Reading an antibody interface on a cyanobacterial DUF4326 protein

The target is a protein from Cyanophyceae, the cyanobacteria, that contains the domain of unknown function DUF4326. The sequence used here may be just one domain of the full protein. The binder is an antibody Fv, made of the variable domains VH and VL.

Target sequence: MNLQLMNGKVTGFVGKNKIYIGRENRRYQLAPSPLANPYVIGRDGNRTEIIAKYRLWLWHNIQHWQKTRELNPVIEELLNICERLSQGQSLIFTCWCSPKACHGEVLIRCVHWMMQQDFTS

Starting binder: VH: EVQLVESGGVVVQPGGSLRLSCAASGFEFDDYLMSWVRQAPGKGLEWVSLIFGSGKDIYYADSVKGRFTISRDNSKNSLYLQMSSLRAEDTALYYCASLYFDVTLNTFKTNEVWGKGTTVTVSS VL: DIQMTQSPSSLSASVGDRVTITCQASQVLFFNLNWYQQKPGKAPKLLIYDATSSQTGVPSRFSGSGSGTDFTFTISSLQPEDIATYYCQQGFSYPPTFGPGTKVDIK

The two are predicted to dock like this:
């Protein structure tokens, strides 16, 4: 599975195989990703805490979808990413924070887990 | 050396109230999630409550929701559990435990240090 | 809350025996299934985190496996100091919930 996390200021945020995972940024003309961390450092805790919250938020979305099969933008984006990886594409998540820890680490692990499950039917 | 010391457990009547305390030392208290875990006599472990470092994000087990309040005072390195409307099934040894979310491992780990616990007995 | 079950509730085995304990979750766990050891009169100790990873300093005879809703904890060669109650615990949802425990004794 070819999925990487890179800082968009280093590699560019946008491209054929790049998936922006951050919040809206008007200076860089970046629309908010459905996979952006809804928790803000300071307001919602320190860096470690908001990543922990993101993990549960992401899990809640997946769990809800597994129970109800109701799609939302989060699930649609995750399923699309899984499909592209299953087709052999190499993907790069682009964020603002690498090499500092961020929610992208959680996303990569989540996608790895989802690829091991049978979500394609 | 990391230490967690619980206190405040006593015998109390049903419907009563009690406040448990946990004094922490040897680590950066503000950086850790803190929890209460209880163990009824001869029974297994039950998570009771969890509070994040800032004190603003709080979670309870369904069995105690609405009756127990967790809080922390980071200036005193202290964790608290205010218990009210106590029931016989709340009788247990109450442990204070710290949790760390390791971003690299993407998992919660304890600090390998729990307190010895403080005993709450709810009896008429 | 996610409910956890364990089997068996207790067992007795001889020194050197392979011991297997199973754990089931009421919902699929994406990760963060942990195994704790609690010796009599002591606080619990984390042995296995994230289903398969050993905590630092944990002997190699302890291992975990499984995914989804079904998980297994194994002691490859039981030792006298392994007399304890073993708990699985999901660290995935708040509050993290424990299984009911499996008491392991020596014959």
């Amino acid at each position: 599975m070819n999925l990487q996390l890179m800082n968009g200021k280093v590699t560019g945020f946008v491209g054929k195989n790049k998936i922006y995972i951050g919040r809206e940024n008007r200076r860089y003309q970046l629309a908010p990703s459905p996979l952006a961390n809804p928790y803000v450092i300071g307001r919602d805790g320190n860096r470690t805490e908001i990543i922990a919250k993101y993990r549960l938020w992401l899990w809640h979305n997946i769990q809800h979808w597994q129970k109800t099969r109701e799609l939302n933008p989060v699930i649609e984006e995750l399923l699309n990413i899984c499909e592209r990886l299953s087709q052999g594409q190499s993907l790069i998540f682009t964020c603002w924070c690498s090499p500092k820890a961020c929610h992208g680490e959680v996303l990569i692990r989540c996608v790895h887990w989802m690829m091991q499950q049978d979500f394609t039917s | 050396e990391v230490q967690l010391v619980e206190s405040g457990g006593v015998v109390v009547q049903p419907g009563g109230s009690l406040r448990l305390s946990c004094a922490a030392s040897g680590f950066e208290f503000d950086d850790y999630l803190m929890s209460w875990v209880r163990q009824a006599p001869g029974k297994g472990l039950e998570w009771v409550s969890l509070i994040f470092g800032s004190g603003k994000d709080i979670y309870y087990a369904d069995s105690v929701k609405g009756r127990f309040t967790i809080s922390r005072d980071n200036s005193k390195n202290s964790l608290y559990l205010q218990m009210s409307s106590l029931r016989a099934e709340d009788t247990a040894l109450y442990y204070c435990a710290s949790l760390y979310f390791d971003v690299t491992l993407n998992t919660f780990k304890t600090n390998e240090v729990w307190g010895k616990g403080t005993t709450v007995t709810v009896s008429s | 809350d996610i409910q956890m079950t364990q089997s068996p509730s207790s067992l007795s085995a001889s020194v050197g025996d392979r011991v297997t304990i199973t754990c089931q979750a009421s919902q699929v766990l994406f990760f963060n299934l942990n195994w704790y050891q609690q010796k009599p009169g002591k606080a619990p100790k984390l042995l296995i985190y994230d289903a398969t990873s050993s905590q630092t300093g944990v002997p190699s005879r302890f291992s975990g496996s499984g995914s989804g809703t079904d998980f297994t904890f194994t002691i490859s060669s039981l030792q006298p100091e392994d007399i304890a109650t073993y708990y699985c615990q999901q660290g995935f949802s708040y509050p993290p919930t424990f299984g009911p425990g499996t008491k392991v004794d020596i014959k």

The site is mostly helical. One stretch runs from Thr48 to Lys67, presenting charged residues such as Glu49, Lys53 and Arg55 alongside the hydrophobic Ile51, Leu56 and Trp59. Another contributes Val106, Arg109 and Trp113. Binder residues always carry VH or VL, and all others belong to the target. Numbering is sequential along each chain and follows no antibody scheme.

Every structure and binding outcome here is a computed prediction, with no assay behind it. Each design makes one substitution in the best design so far, initially the starting binder, and only an improvement is carried forward.

The VH Phe101→Trp variant's predicted grip on the target is about the same as before. In CDR-H3, the phenylalanine rests against Thr48, Ile51, Ala52 and Arg55. The larger tryptophan keeps only Thr48, and VL Asn32 loses its hydrogen bond to Arg55. The contacts do not explain why these losses cost so little.

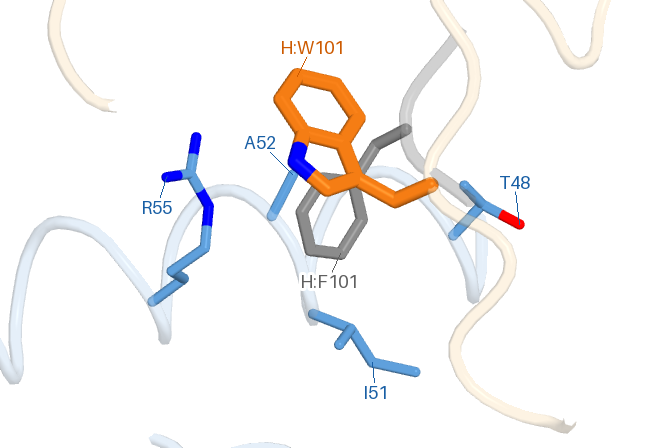
VH Phe101→Trp beside Thr48, Ile51, Ala52 and Arg55, with the old side chain gray, the new one orange and target residues blue. In every panel, a dashed line is a polar contact in that particular model; the text follows the consensus of the predictions, so the two can differ.

When you put VH Leu105→Glu into the binder, predicted affinity falls. This CDR-H3 leucine hydrogen-bonds to Arg109 through its backbone. A glutamate might seem a natural partner for arginine, but the variant cannot be placed on the target reliably, so there are no new contacts to explain the drop.

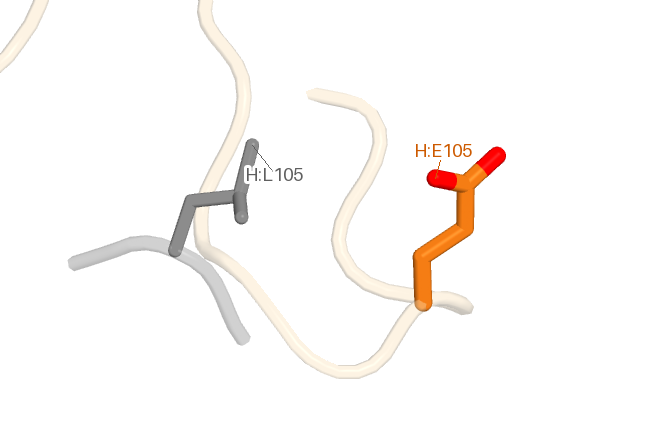
VH Leu105→Glu laid onto the earlier design's pose, with no target residue close enough to draw.

The binder with VL Phe31→Thr is predicted to match the best design so far. The CDR-L1 ring lies against Arg109, whereas the small threonine only grazes Trp59 and Trp113. VH Asn106 loses its backbone hydrogen bond to Arg109, while VL Phe30 gains contact with Gln63. The ring appears dispensable in this setting.

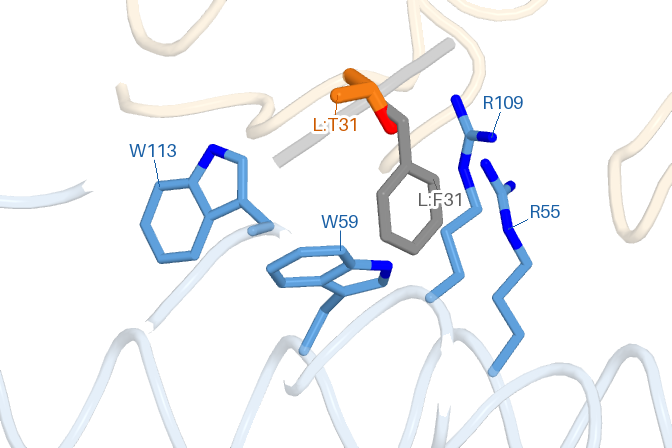
VL Phe31→Thr with Arg55, Trp59, Arg109 and Trp113.

When VH Gly53→Ser is introduced, the modelled complex is about as tight as before. The CDR-H2 backbone keeps its hydrogen bond to Glu49, and the serine hydroxyl adds another. A surface hydrogen bond often gains little, since both partners give up water to form it, and that may be the case here.

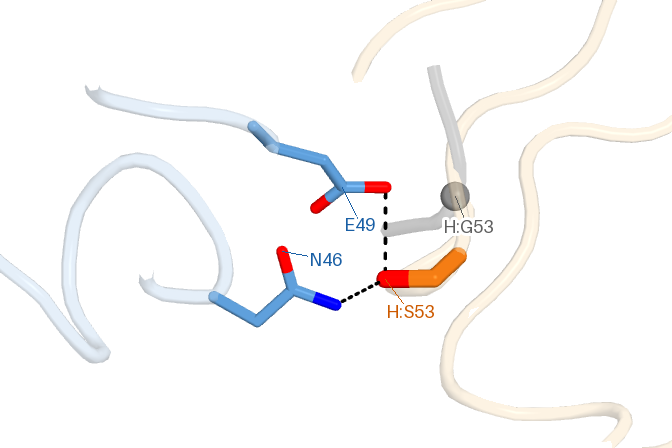
VH Gly53→Ser with Asn46 and Glu49.

In predicted binding, the VL Gln27→Lys variant is essentially unchanged. This CDR-L1 glutamine only brushes Trp59, Gln63 and Lys67, and the lysine makes no lasting contact. With such light contacts there is probably little to lose.

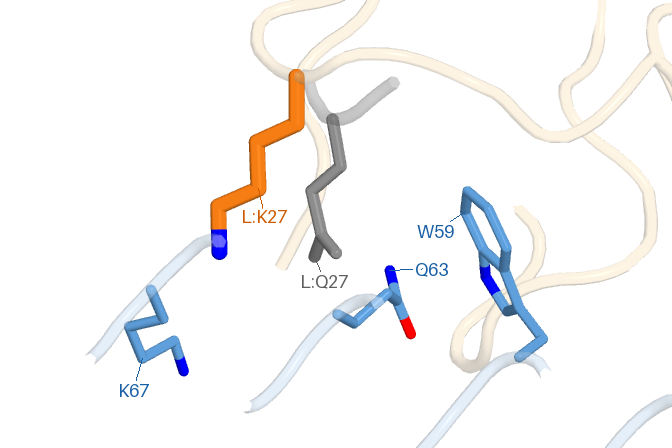
VL Gln27→Lys with Trp59, Gln63 and Lys67.

Once VL Ser93→Gly is made, the predicted interaction is preserved. The CDR-L3 serine has marginal contact with Leu56 and Trp59, which disappears with its side chain. Elsewhere, VH Asp31 gains a hydrogen bond to Asn46 and VH Phe101 loses touch with Ala52. The serine seems to contribute little at this stage.

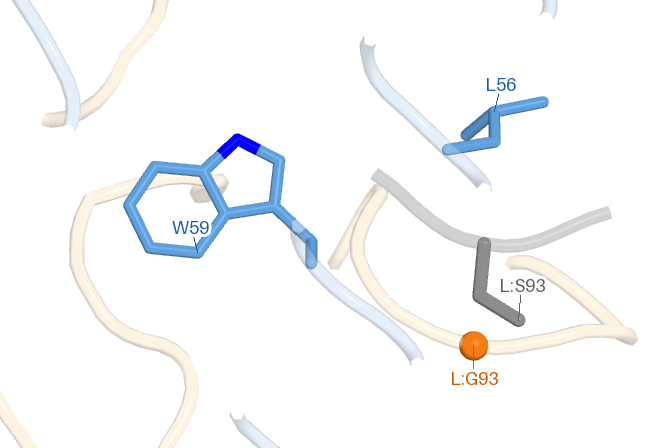
VL Ser93→Gly with Leu56 and Trp59.

The VL Asp50→Lys variant's predicted grip is looser than before. The CDR-L2 aspartate forms a salt bridge with Arg109, and the lysine variant yields no dependable model of the complex. The likely cause is charge reversal, which removes an attraction and brings two positive groups together.

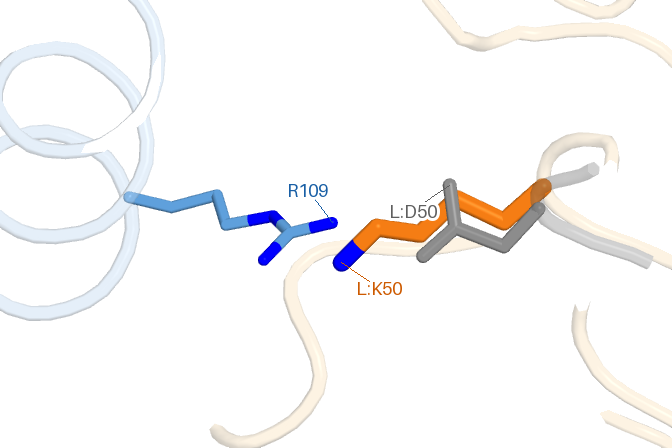
VL Asp50→Lys with Arg109.

When you put VL Val28→Leu into the binder, predicted affinity holds. Both side chains lean on Trp113 from CDR-L1, although in the variant VH Phe101 loses contact with Thr48. Either aliphatic group seems adequate against this tryptophan.

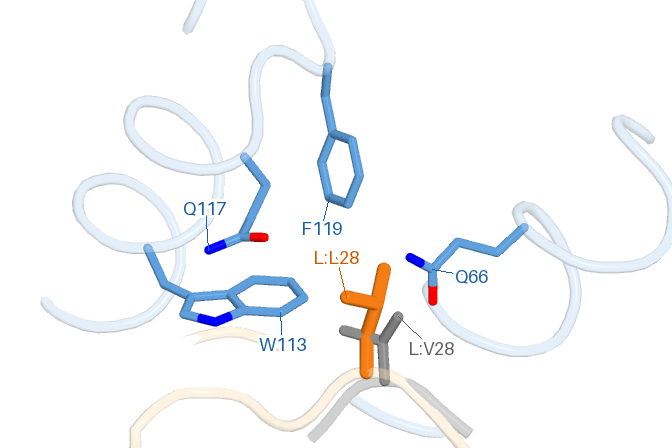
VL Val28→Leu with Gln66, Trp113, Gln117 and Phe119.

The binder with VL Thr52→Ser is expected to bind about as well as the best design so far. Neither residue maintains contact with the target from this CDR-L2 position. The hydrogen bond from VL Asn32 to Arg55 again disappears without evident cost, suggesting that it is worth little.

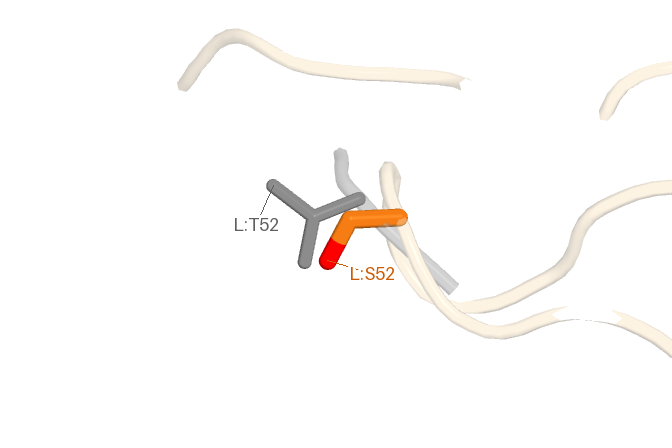
VL Thr52→Ser, with no target residue close enough to draw.

When VH Leu105→Gln is introduced, the modelled complex is about as tight as before. The backbone hydrogen bond to Arg109 survives, as it can when a contact needs no particular side chain. Glutamine is close to glutamate in shape but neutral, so the earlier drop probably reflects the negative charge more than the loss of leucine.

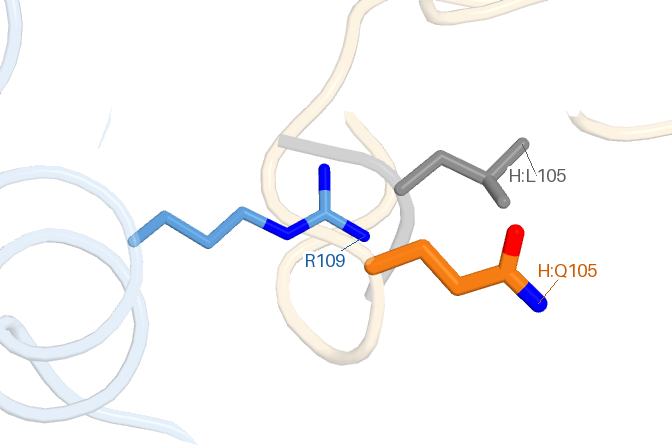
VH Leu105→Gln with Arg109.

In predicted binding, the VL Asn32→Phe variant is greatly improved. The CDR-L1 asparagine offers a hydrogen bond to Arg55, while phenylalanine lies against both Arg55 and Trp59. An aromatic face can pair with an arginine's flat, positive end and also with a tryptophan ring, which plausibly explains the gain.

The neighbours engage further too: VL Phe30 reaches Gln63, VL Phe31 meets Trp59 and VL Phe92 meets His60, though VH Asn106 loses its backbone hydrogen bond to Arg109. This becomes the best design so far, and VL Phe32 is carried forward.

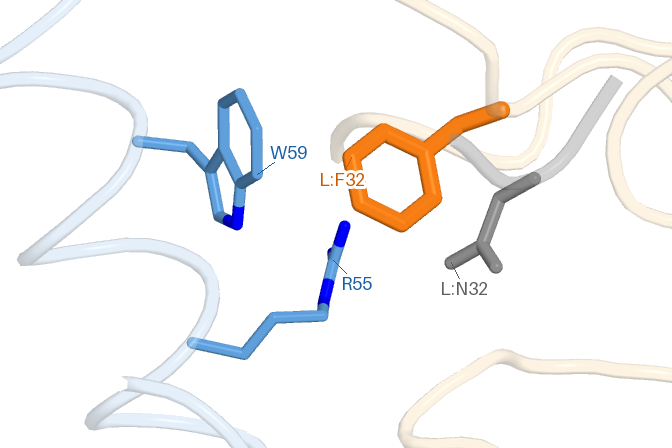
VL Asn32→Phe with Arg55 and Trp59.

Once VL Phe32→Leu is made, the predicted interaction is severely undermined. Leucine still touches Arg55 and Trp59, but VH Asn106 no longer rests against Arg109, and VL Phe92 loses a backbone hydrogen bond to Arg55. Touching the same residues is evidently not enough. Since both asparagine and leucine fall far short, the position seems to need the size and flatness of the ring, beyond simple hydrophobicity. The phenylalanine stays.

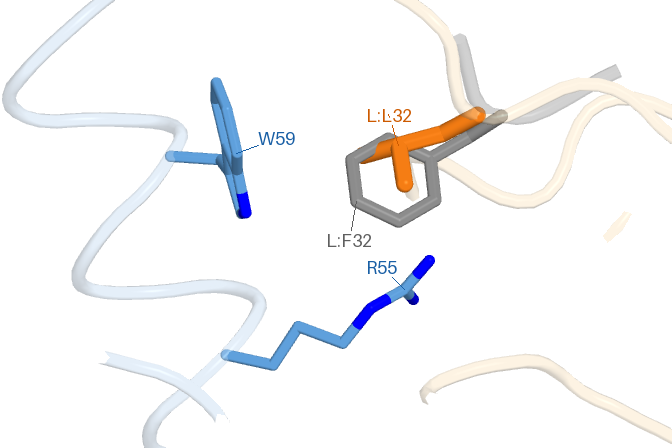
VL Phe32→Leu with Arg55 and Trp59.

The VL Tyr94→Phe variant's predicted grip is tighter than before. Either ring sits against Leu56 from CDR-L3, and the only chemical difference is the hydroxyl. Removing it may suit this nonpolar spot and let the interface settle. VH Phe108 now also reaches Leu56, and new backbone hydrogen bonds run from VH Asn106 to Arg55 and from VL Val28 to Gln63. The best design so far now carries both VL Phe32 and VL Phe94.

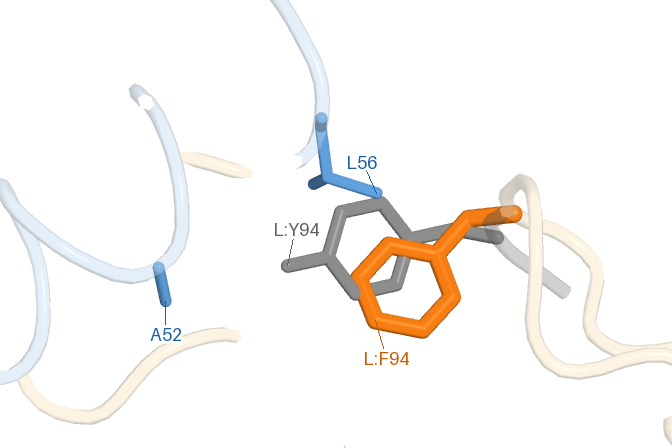
VL Tyr94→Phe with Ala52 and Leu56.

When you put VH Phe101→Tyr into this binder, predicted affinity holds. Tyrosine keeps the contacts with Thr48, Ile51, Ala52 and Arg55. VH Asn106 trades its backbone hydrogen bond to Arg55 for one to Arg109 and leaves Val106, while VH Val103 leaves Ile51. Together with the tryptophan result, this suggests a position that accepts different aromatic rings without favoring any.

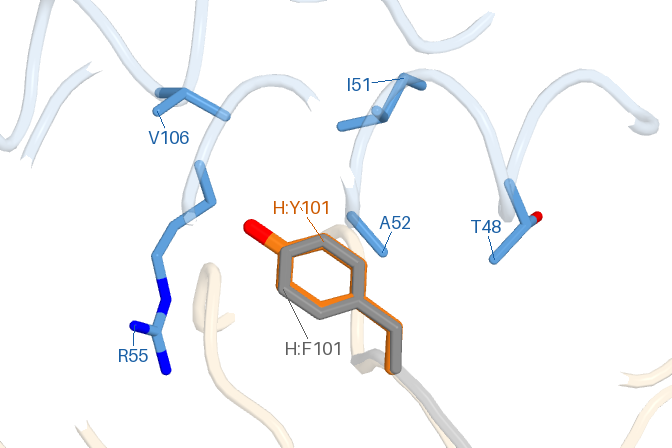
VH Phe101→Tyr with Thr48, Ile51, Ala52, Arg55 and Val106.

The binder with VH Asp30→Asn is predicted to match the best design so far. Neither side chain holds a contact with the target from this CDR-H1 position, so the lost charge presumably has no close partner to affect.

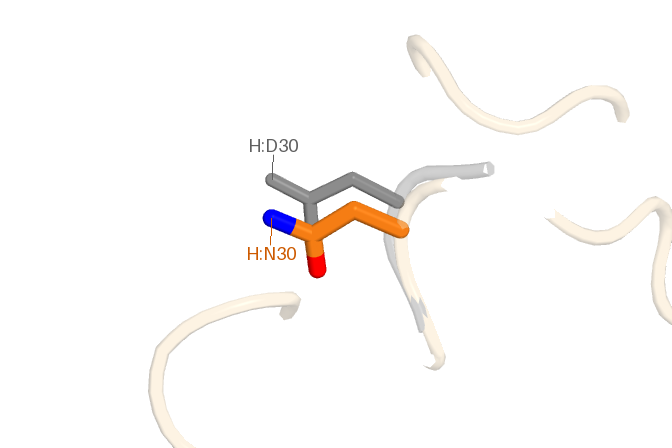
VH Asp30→Asn, with no target residue close enough to draw.

When VL Phe31→Trp is introduced, the modelled complex is about as tight as before. By now the phenylalanine touches Trp59, Arg109 and Trp113. Tryptophan keeps Trp59 and Trp113 but leaves Arg109, and the salt bridge from VL Asp50 to Arg109 is lost too. That this costs so little suggests the VL Asp50→Lys penalty owes more to the added positive charge than to the missing bridge, though the two are tested in different backgrounds.

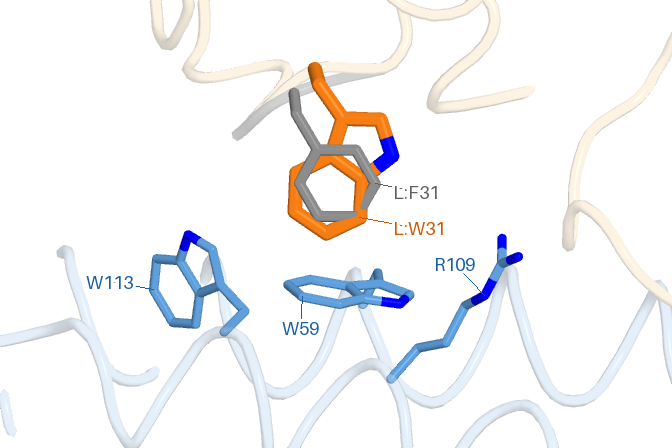
VL Phe31→Trp with Trp59, Arg109 and Trp113.

The best design overall carries VL Asn32→Phe and VL Tyr94→Phe, with VH unchanged. It is predicted to bind far better than the starting binder, and its interface is modelled with confidence.

Final binder: VH: EVQLVESGGVVVQPGGSLRLSCAASGFEFDDYLMSWVRQAPGKGLEWVSLIFGSGKDIYYADSVKGRFTISRDNSKNSLYLQMSSLRAEDTALYYCASLYFDVTLNTFKTNEVWGKGTTVTVSS VL: DIQMTQSPSSLSASVGDRVTITCQASQVLFFFLNWYQQKPGKAPKLLIYDATSSQTGVPSRFSGSGSGTDFTFTISSLQPEDIATYYCQQGFSFPPTFGPGTKVDIK

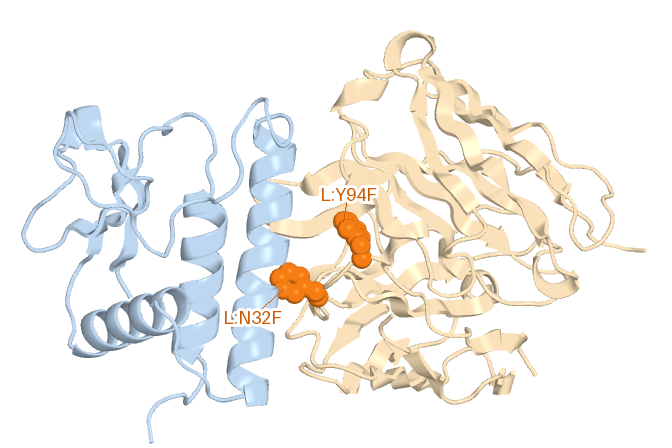
The whole final complex, with the target pale blue, the binder pale orange and the side chains that differ from the start as orange spheres.

What the predictions favor on this target is aromatic packing along the helix face bearing Arg55, Leu56 and Trp59. The clearest preference is for phenylalanine at VL 32, against Arg55 and Trp59, followed by phenylalanine over tyrosine at VL 94, against Leu56. VL Phe30, VL Phe92 and VH Phe108 extend this aromatic surface, though none is varied here.

Around that core, VH 101 accepts any of the aromatic rings tried near Thr48, VL 28 takes valine or leucine against Trp113, and VL 31 tolerates both small and large side chains. VH Phe52 and VH Gly53 meet Glu49, while VH Asp57 and VL Asp50 pair with Lys53 and Arg109.

The predictions argue against lysine at VL 50, glutamate at VH 105, where neutral leucine or glutamine serves, and leucine or asparagine at VL 32. They show little reward for an extra surface hydrogen bond or for the changes tried at the rim.